# Mutating an antibody Fv against a terminase small subunit

Target, the terminase small subunit from Morganellaceae (possibly one domain of it): AQTDTQESAQPFNLSNYGLNDMQVRFVEEYLIDLNRTAAYRRAGYKGEGNTAYVNASRLLRNAKVSRAIRDALGERSRRVKITQD

Starting Fv, numbered sequentially along each chain: VH: DVQLQESGPSLVKPSQTLSLTCSVTGDSRDSNYWSWIRKFPGNRLEYMGYVNEEDVSLYNPSLKSRISITRDTSKNQYYLDLNSVTTEDTATYYCANITPVYWGQGTLVTVSA VL: DIVLTQSPATLSVTPGNSVSLSCRASQSVSRYLHWYQQKSHESPRLLIKAVSRTESGIPSRFSGSGSGTDFTLSINSVETEDFGMYFCQQAGVFPLTFGGGTKLEIK

Modelled complex:
């Protein structure tokens, strides 16, 4: 099948963030609908219900994962409500 | 199983601030981005912006600095403030999560003298 | 801003026939292209996300395809409940943008 790869400005460059394969899949799935638990499970992690939610939340707090997502969403230096020091 | 409900005035005068509230019910913990979208007469949709659970907001440049989206987690609500409205801001306003799977019912706001 | 051009603006079809709706992006949005249906007096409903992933509860007659800049929503054997507006939406580049819509109406 034609691959619907992320050939645009979106995270096809996820190797630039030092992510392992599962983290790459999580970021890719998360950026589709920004649903942490659903993306966690679609990426292939095990767990259901609250366990999946807790582990997905931990993944979102990972520094490399968080940076990849912020860059993809364009949130770098544009924080109006959070003044940088 | 998330439900969103817009509330606020249906008529606002030019130059005033349009303020709307979105009330969220159900299990919303998986969605950490909350947005406003409006539909103009003629079926044109415009994504206005979002606020996330870290209180980071990102706004459509077309709205310049007229827009503010904020939240109150204790009330499970988030808000739209649009300053200095004109008749061009007449639209149906929806609250939604960011890649909207969940949409509110929409509330028509008319800006008229 | 990424412009999404939907065509045709209006598509008249007899129930039972199949149709294809086009969405073209002014630059690549990768697979971050979604399709919504909006019937009169209702909020939009997500049909397909990420080009081809049908949302839960959506009939199998809806399918999506494409890549990069050219995307298609296909409806096999259109039913009377399918008439309404269809919008594509990209989430690859902020600000998120919507296409102008295709009205699907009874012939």
């Amino acid at each position: 099948a034609q691959t619907d790869t992320q050939e645009s400005a979106q995270p096809f460059n996820l190797s630039n963030y030092g992510l392992n394969d599962m983290q790459v899949r999580f970021v890719e799935e998360y950026l589709i609908d920004l649903n942490r638990t659903a993306a966690y499970r679609r990426a292939g992690y095990k767990g259901e219900g609250n366990t999946a939610y807790v582990n997905a939340s931990r993944l979102l707090r990972n520094a490399k994962v968080s940076r990849a997502i912020r860059d993809a969403l364009g949130e770098r230096s544009r924080r109006v409500k959070i003044t940088q020091d | 199983d998330v439900q969103l409900q817009e509330s606020g005035p249906s008529l606002v005068k030019p130059s005033q601030t349009l303020s709307l509230t979105c009330s969220v019910t159900g299990d919303s913990r998986d969605s950490n981005y909350w947005s406003w979208i409006r539909k103009f007469p003629g079926n044109r949709l415009e994504y206005m912006g979002y606020v996330n659970e870290e209180d980071v907001s990102l706004y459509n440049p077309s709205l310049k600095s007229r827009i503010s989206i904020t939240r109150d987690t204790s009330k499970n609500q988030y808000y739209l403030d649009l300053n200095s409205v004109t008749t061009e801001d007449t639209a149906t306003y929806y609250c939604a999560n960011i890649t909207p799977v969940y949409w509110g019912q929409g509330t028509l706001v008319t800006v008229s003298a | 801003d990424i412009v999404l051009t939907q065509s045709p603006a209006t598509l008249s079809v007899t129930p039972g026939n199949s149709v294809s709706l086009s969405c073209r992006a002014s630059q690549s949005v990768s697979r971050y292209l979604h399709w919504y249906q909006q019937k009169s007096h209702e909020s939009p409903r997500l049909l397909i996300k990420a080009v081809s992933r049908t949302e839960s509860g959506i009939p199998s007659r809806f399918s999506g395809s494409g890549s990069g800049t050219d995307f298609t929503l296909s409806i096999n054997s259109v039913e009377t409940e399918d008439f309404g507006m269809y919008f594509c939406q990209q989430a690859g580049v902020f600000p998120l943008t919507f296409g102008g819509g295709t009205k699907l109406e009874i012939k």

All structures and outcomes here were predicted by a structural model, and none was verified by measurement.

## 1. Heavy-chain V56→N and light-chain K49→R

Heavy-chain V56→N with light-chain K49→R gave a comparable predicted binder, so the starting design remained the baseline. Position 56, in CDR-H2, made no lasting contact as either residue. At framework position 49, arginine preserved lysine's charge, its salt bridge to target D33 and its contact with I32, but also its proximity to the like-charged R42. A shifted pose added contacts with target R79 and V80 while separating heavy-chain Y33 from target L73.

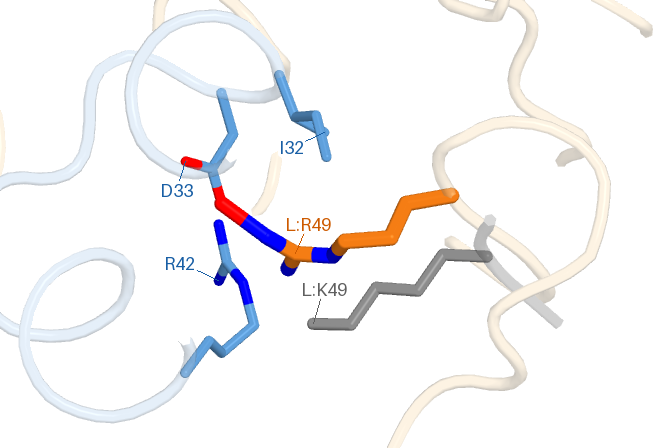
Light-chain K49→R, with the old side chain in gray, the new in orange, and target I32, D33 and R42 in blue. Each close-up shows one of several predicted models, with close polar atoms joined by dashes; the text counts only contacts that most of the models share.

## 2. Heavy-chain S31→Y

The CDR-H1 mutant S31→Y was a better predicted binder and became the baseline. Serine had only grazed target L34, whereas tyrosine lay against target N35 and hydrogen-bonded to it. A longer side chain combining a ring and a polar tip probably suited this loop asparagine, although the pose also moved.

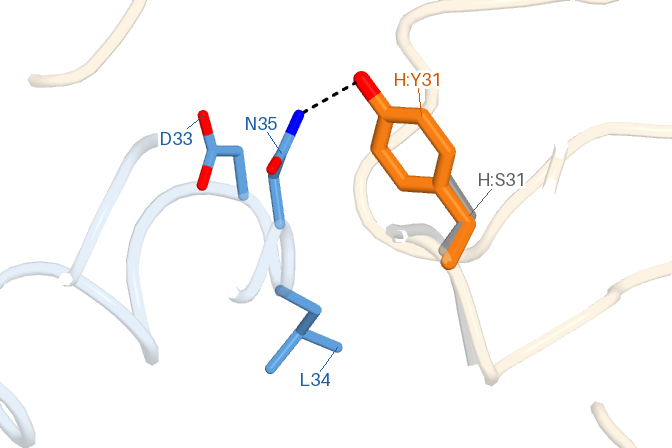
Heavy-chain S31→Y beside target D33, L34 and N35.

## 3. Light-chain V93→L

V93→L in CDR-L3 made neither a better nor a poorer predicted binder and was set aside. Valine had scarcely reached target R76, and leucine found no stable partner, so little was lost or gained.

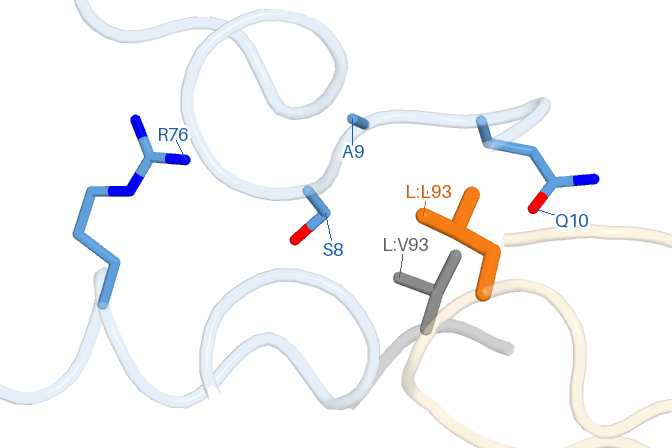
Light-chain V93→L with target S8, A9, Q10 and R76.

## 4. Light-chain G92→Y

With G92→Y in CDR-L3, predicted binding stayed about level, and the baseline stood. Glycine had brushed target R76. In a shifted pose, tyrosine rested against target P11 and F12 and hydrogen-bonded to the F12 backbone. These contacts did not explain the lack of benefit.

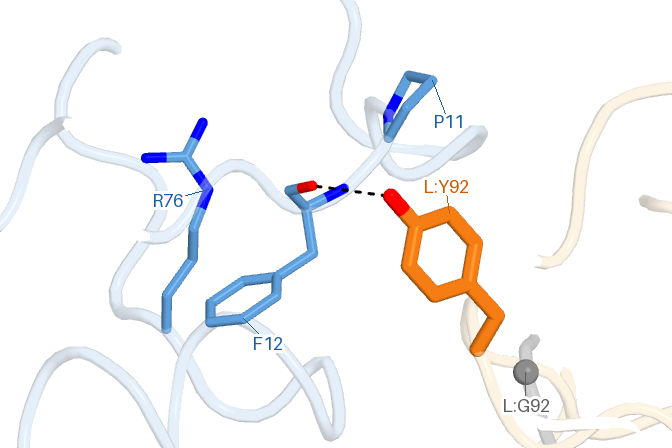
Light-chain G92→Y with target P11, F12 and R76.

## 5. Heavy-chain I98→Y

The CDR-H3 mutation I98→Y yielded a similar predicted binder and was not kept. Both side chains leaned on target L34, so the larger ring apparently offered nothing beyond isoleucine's hydrophobic contact.

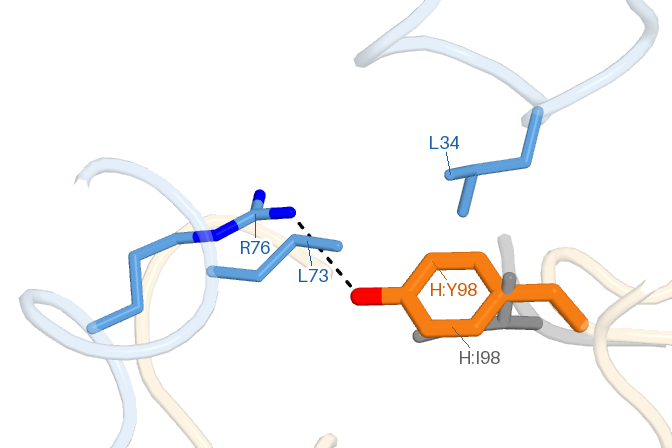
Heavy-chain I98→Y with target L34, L73 and R76.

## 6. Light-chain Y32→D

Y32→D in CDR-L1 produced a poorer predicted binder and was dropped. Tyrosine had covered L31 and I32 on a target helix, while aspartate merely skimmed target R76. A short, charged side chain was probably a poor substitute for a ring against these hydrophobic residues.

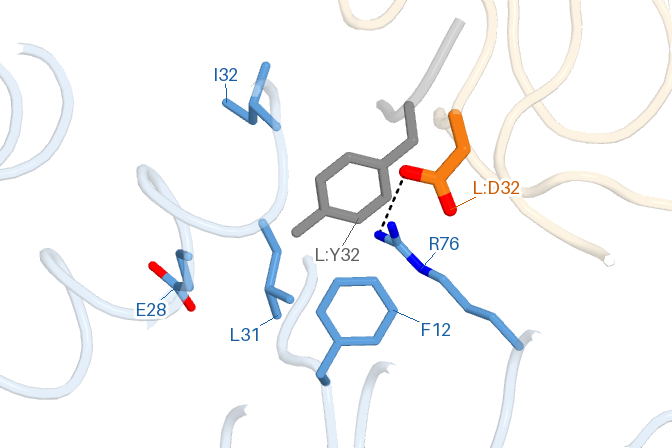
Light-chain Y32→D with target F12, E28, L31, I32 and R76.

## 7. Heavy-chain Y31→R and I98→L

Combining heavy-chain Y31→R and I98→L left predicted binding much the same, and neither was adopted. Arginine traded tyrosine's interactions with target N35 for a hydrogen bond to the D33 backbone. Leucine still met target L34 and also reached L73. The pose shifted, and heavy-chain Y50 gained a hydrogen bond to target E75. Gains and losses may have cancelled.

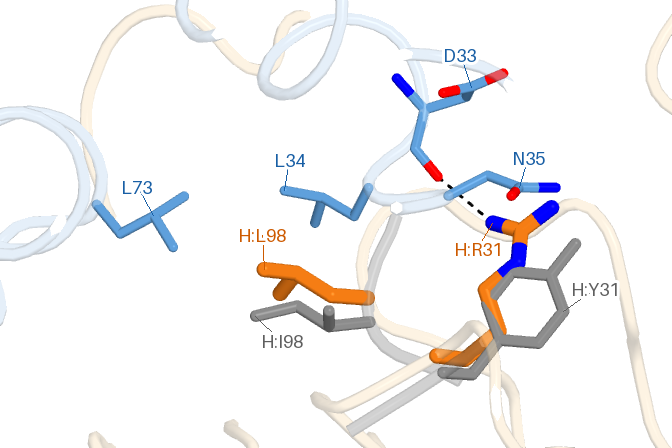
Heavy-chain Y31→R and I98→L with target D33, L34, N35 and L73.

## 8. Heavy-chain Y33→F

The Y33→F mutant, in CDR-H1, was a poorer predicted binder, so tyrosine stayed. Tyrosine had spanned target L34 and L73, but phenylalanine retained only L34. The hydroxyl had made no hydrogen bond to the target in the baseline, so it may instead have supplied reach or helped position the ring.

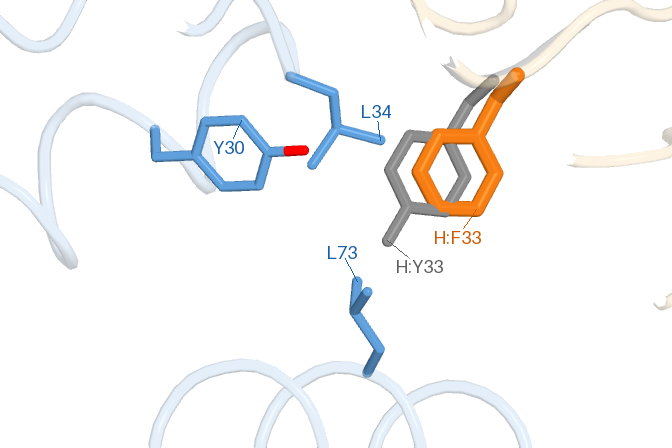
Heavy-chain Y33→F with target Y30, L34 and L73.

## 9. Heavy-chain L58→V and light-chain V93→L

Together, heavy-chain L58→V and light-chain V93→L made a better predicted binder, and both entered the baseline. In CDR-H2, position 58 moved from target S77 to G74 and E75. Light-chain position 93 exchanged its faint contact with target R76 for packing against A9 and Q10. In the new pose, heavy-chain Y50 hydrogen-bonded to the backbone of target L73, and light-chain F94 settled against that leucine.

V93→L alone had made no difference, so the shorter residue at 58 probably mattered, perhaps by letting the Fv sit closer to target L73. Whether it needed its partner was not tested.

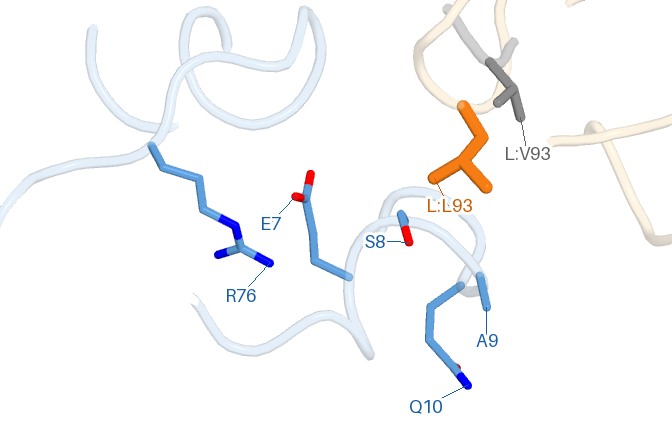
Light-chain V93→L with target E7, S8, A9, Q10 and R76.

## 10. Light-chain S52→T

S52→T in CDR-L2 gave a roughly equivalent predicted binder and was not retained. Neither residue engaged the target steadily. Light-chain L93 lost touch with target A9 at no evident cost.

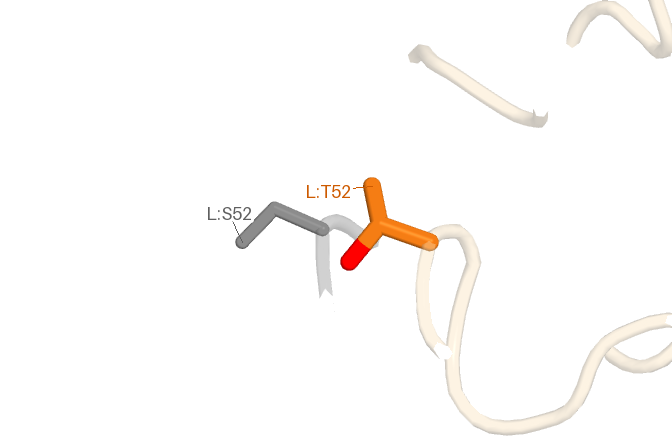
Light-chain S52→T, with no target residue near enough to draw.

## 11. Light-chain F94→I

Predicted binding hardly changed with F94→I in CDR-L3, and the baseline kept phenylalanine. Isoleucine held on to target L73 but lost G74, while heavy-chain Y33 gained a hydrogen bond to target E75. An aliphatic side chain seemed able to cover L73 about as well as a ring.

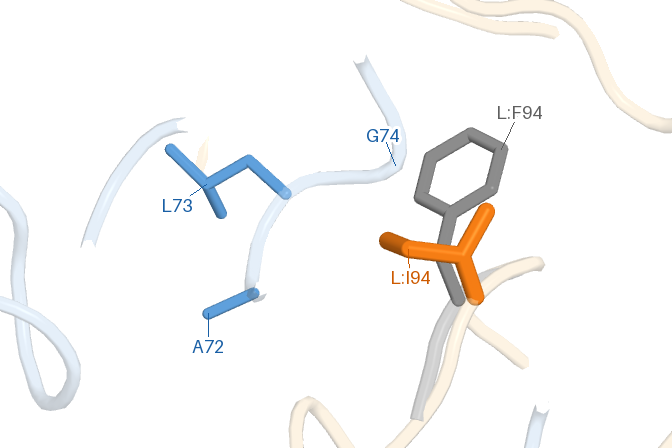
Light-chain F94→I with target A72, L73 and G74.

## 12. Heavy-chain I98→G

Heavy-chain I98→G resulted in a better predicted binder, which became the baseline. Isoleucine had pressed against target L34, whereas glycine only grazed D33 and L34. Its neighbours gained contacts: heavy-chain T99 hydrogen-bonded to the target I32 backbone and met L34, and heavy-chain V101 reached target D33. Packing was lost between heavy-chain D30 and target R36, and between light-chain L93 and target A9.

Tyrosine had not helped here, nor had leucine in a double mutant. Removing the side chain may have given CDR-H3 the room or backbone freedom to fit the target more closely.

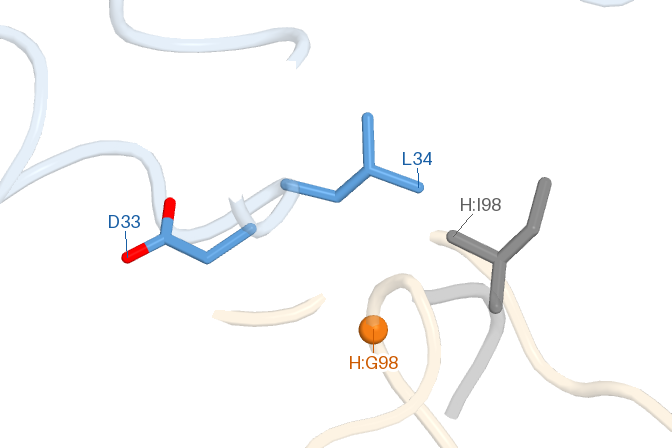
Heavy-chain I98→G with target D33 and L34, the old binder superimposed on the new pose.

## 13. Light-chain S28→V and A50→F

The mutant carrying light-chain S28→V and A50→F was a far poorer predicted binder and was discarded. Position 28, in CDR-L1, stayed in marginal contact with target P11. In CDR-L2, alanine had sat against target I32, and phenylalanine extended to E28 as well.

Heavy-chain Y31 lost its packing against target L34, as did heavy-chain T99 against target D33 and L34. New hydrogen bonds from heavy-chain N32 and Y50 did not compensate. The bulky ring may have wedged the interface out of position, though neither mutation was tested alone.

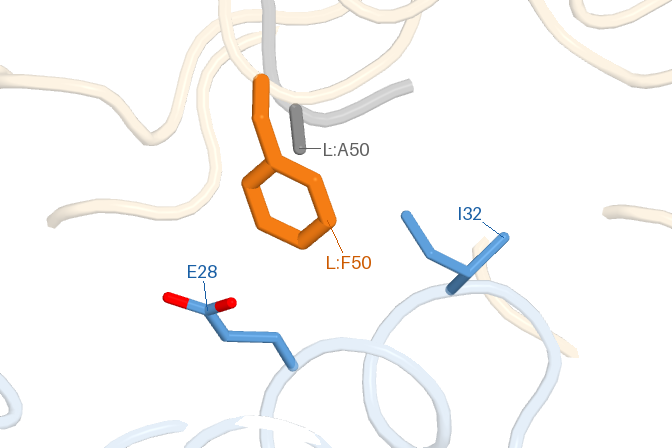
Light-chain A50→F with target E28 and I32, the old binder superimposed on the new pose.

## 14. Light-chain S52→T

Repeated on the updated baseline, light-chain S52→T again gave a similar predicted binder and was left out. As before, neither serine nor threonine had a steady partner on the target.

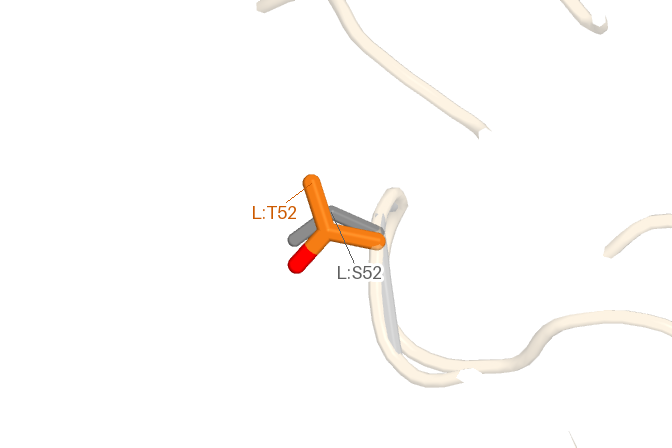
Light-chain S52→T, with no target residue within drawing range.

## 15. Heavy-chain T99→G

The CDR-H3 mutant T99→G was on a par with the baseline as a predicted binder and did not replace it. Threonine had contacted target I32, D33 and L34 and hydrogen-bonded to the I32 backbone. Glycine instead formed a backbone-to-backbone hydrogen bond with target D33, while heavy-chain V101 lost its contact there. The new bond may have compensated, and the benefit of I98→G apparently did not require the threonine side chain.

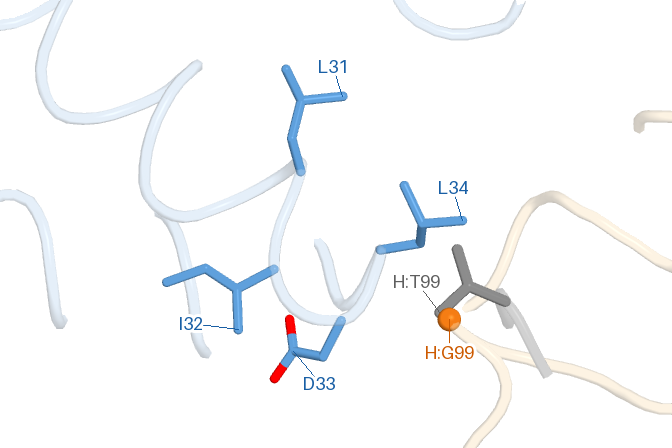
Heavy-chain T99→G with target L31, I32, D33 and L34.

## 16. Heavy-chain T99→G and light-chain E55→V

Pairing heavy-chain T99→G with light-chain E55→V brought no clear change in predicted binding, so the baseline held. This time threonine's contacts gave way to only a light touch on target D33 and L34, while heavy-chain D30 regained its packing against target R36. Position 55, in CDR-L2, had no lasting contact before or after. Threonine again appeared dispensable.

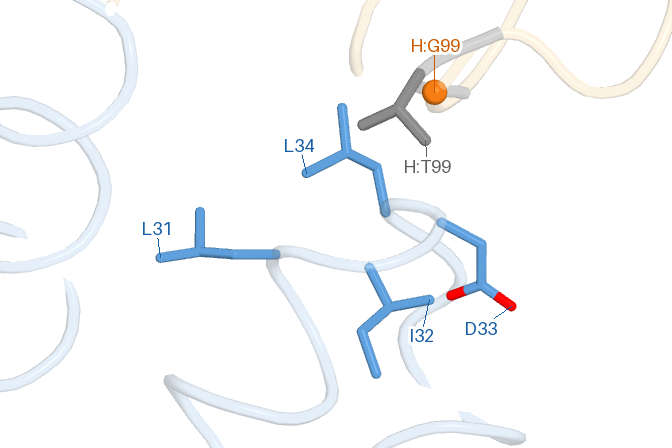
Heavy-chain T99→G beside target L31, I32, D33 and L34.

## 17. Light-chain S30→Y and L93→F

Light-chain S30→Y plus L93→F made a comparable predicted binder, and neither was carried forward. In CDR-L1, tyrosine lay along target A9, Q10 and P11, where serine had made no stable contact. Phenylalanine met target P11 just as leucine had. As with light-chain G92→Y, extra aromatic contact near the target's N-terminus seemed to count for little.

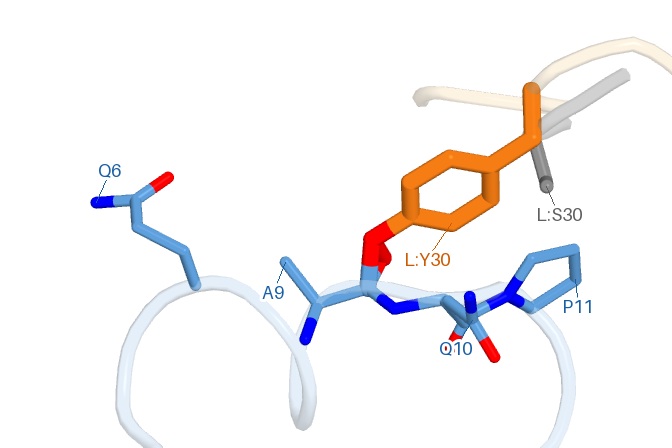
Light-chain S30→Y with target Q6, A9, Q10 and P11.

## The resulting design and what the target wants

The best design was mutant 12, a far better predicted binder than the start, with a confidently modelled interface. It carried heavy-chain S31→Y, L58→V and I98→G and light-chain V93→L.

Its sequence: VH: DVQLQESGPSLVKPSQTLSLTCSVTGDSRDYNYWSWIRKFPGNRLEYMGYVNEEDVSVYNPSLKSRISITRDTSKNQYYLDLNSVTTEDTATYYCANGTPVYWGQGTLVTVSA VL: DIVLTQSPATLSVTPGNSVSLSCRASQSVSRYLHWYQQKSHESPRLLIKAVSRTESGIPSRFSGSGSGTDFTLSINSVETEDFGMYFCQQAGLFPLTFGGGTKLEIK

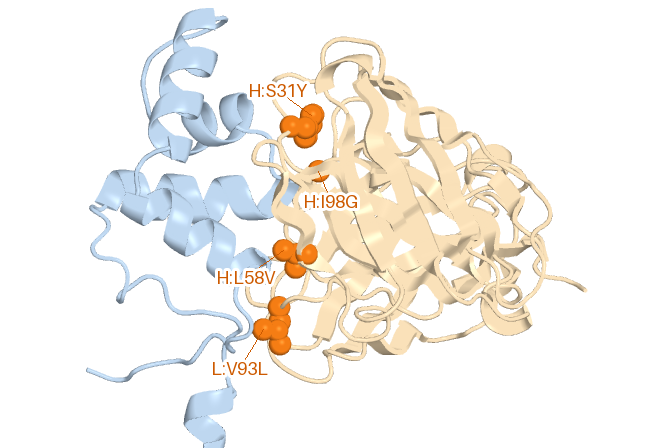
The whole final complex, with the target in pale blue, the binder in pale orange and the side chains that differ from the start as orange spheres.

The predictions favored close coverage of target L31 to N35 and L73 to E75. Tyrosines suited these surfaces: light-chain Y32 over target L31 and I32, heavy-chain Y33 across target Y30, L34 and L73, and heavy-chain Y31 hydrogen-bonded to target N35. Smaller residues were favored alongside them, namely glycine at heavy-chain 98, valine at heavy-chain 58 (paired with light-chain L93) and probably alanine at light-chain 50. Either hydrophobic residue tried at light-chain 94 served against target L73.

Modelled salt bridges surrounded this core, joining heavy-chain E53 and E54 to target R36 and R70 respectively, light-chain R31 and R53 to target E29, and light-chain K49 to target D33. None of these charges was removed, so their importance remained untested.

The predictions disfavored aspartate at light-chain 32, loss of the heavy-chain Y33 hydroxyl and, probably, bulk at light-chain 50 beside target I32. Added rings facing target A9 to F12 brought no predicted gain, suggesting that fit at the core mattered more than extra contacts at the edge.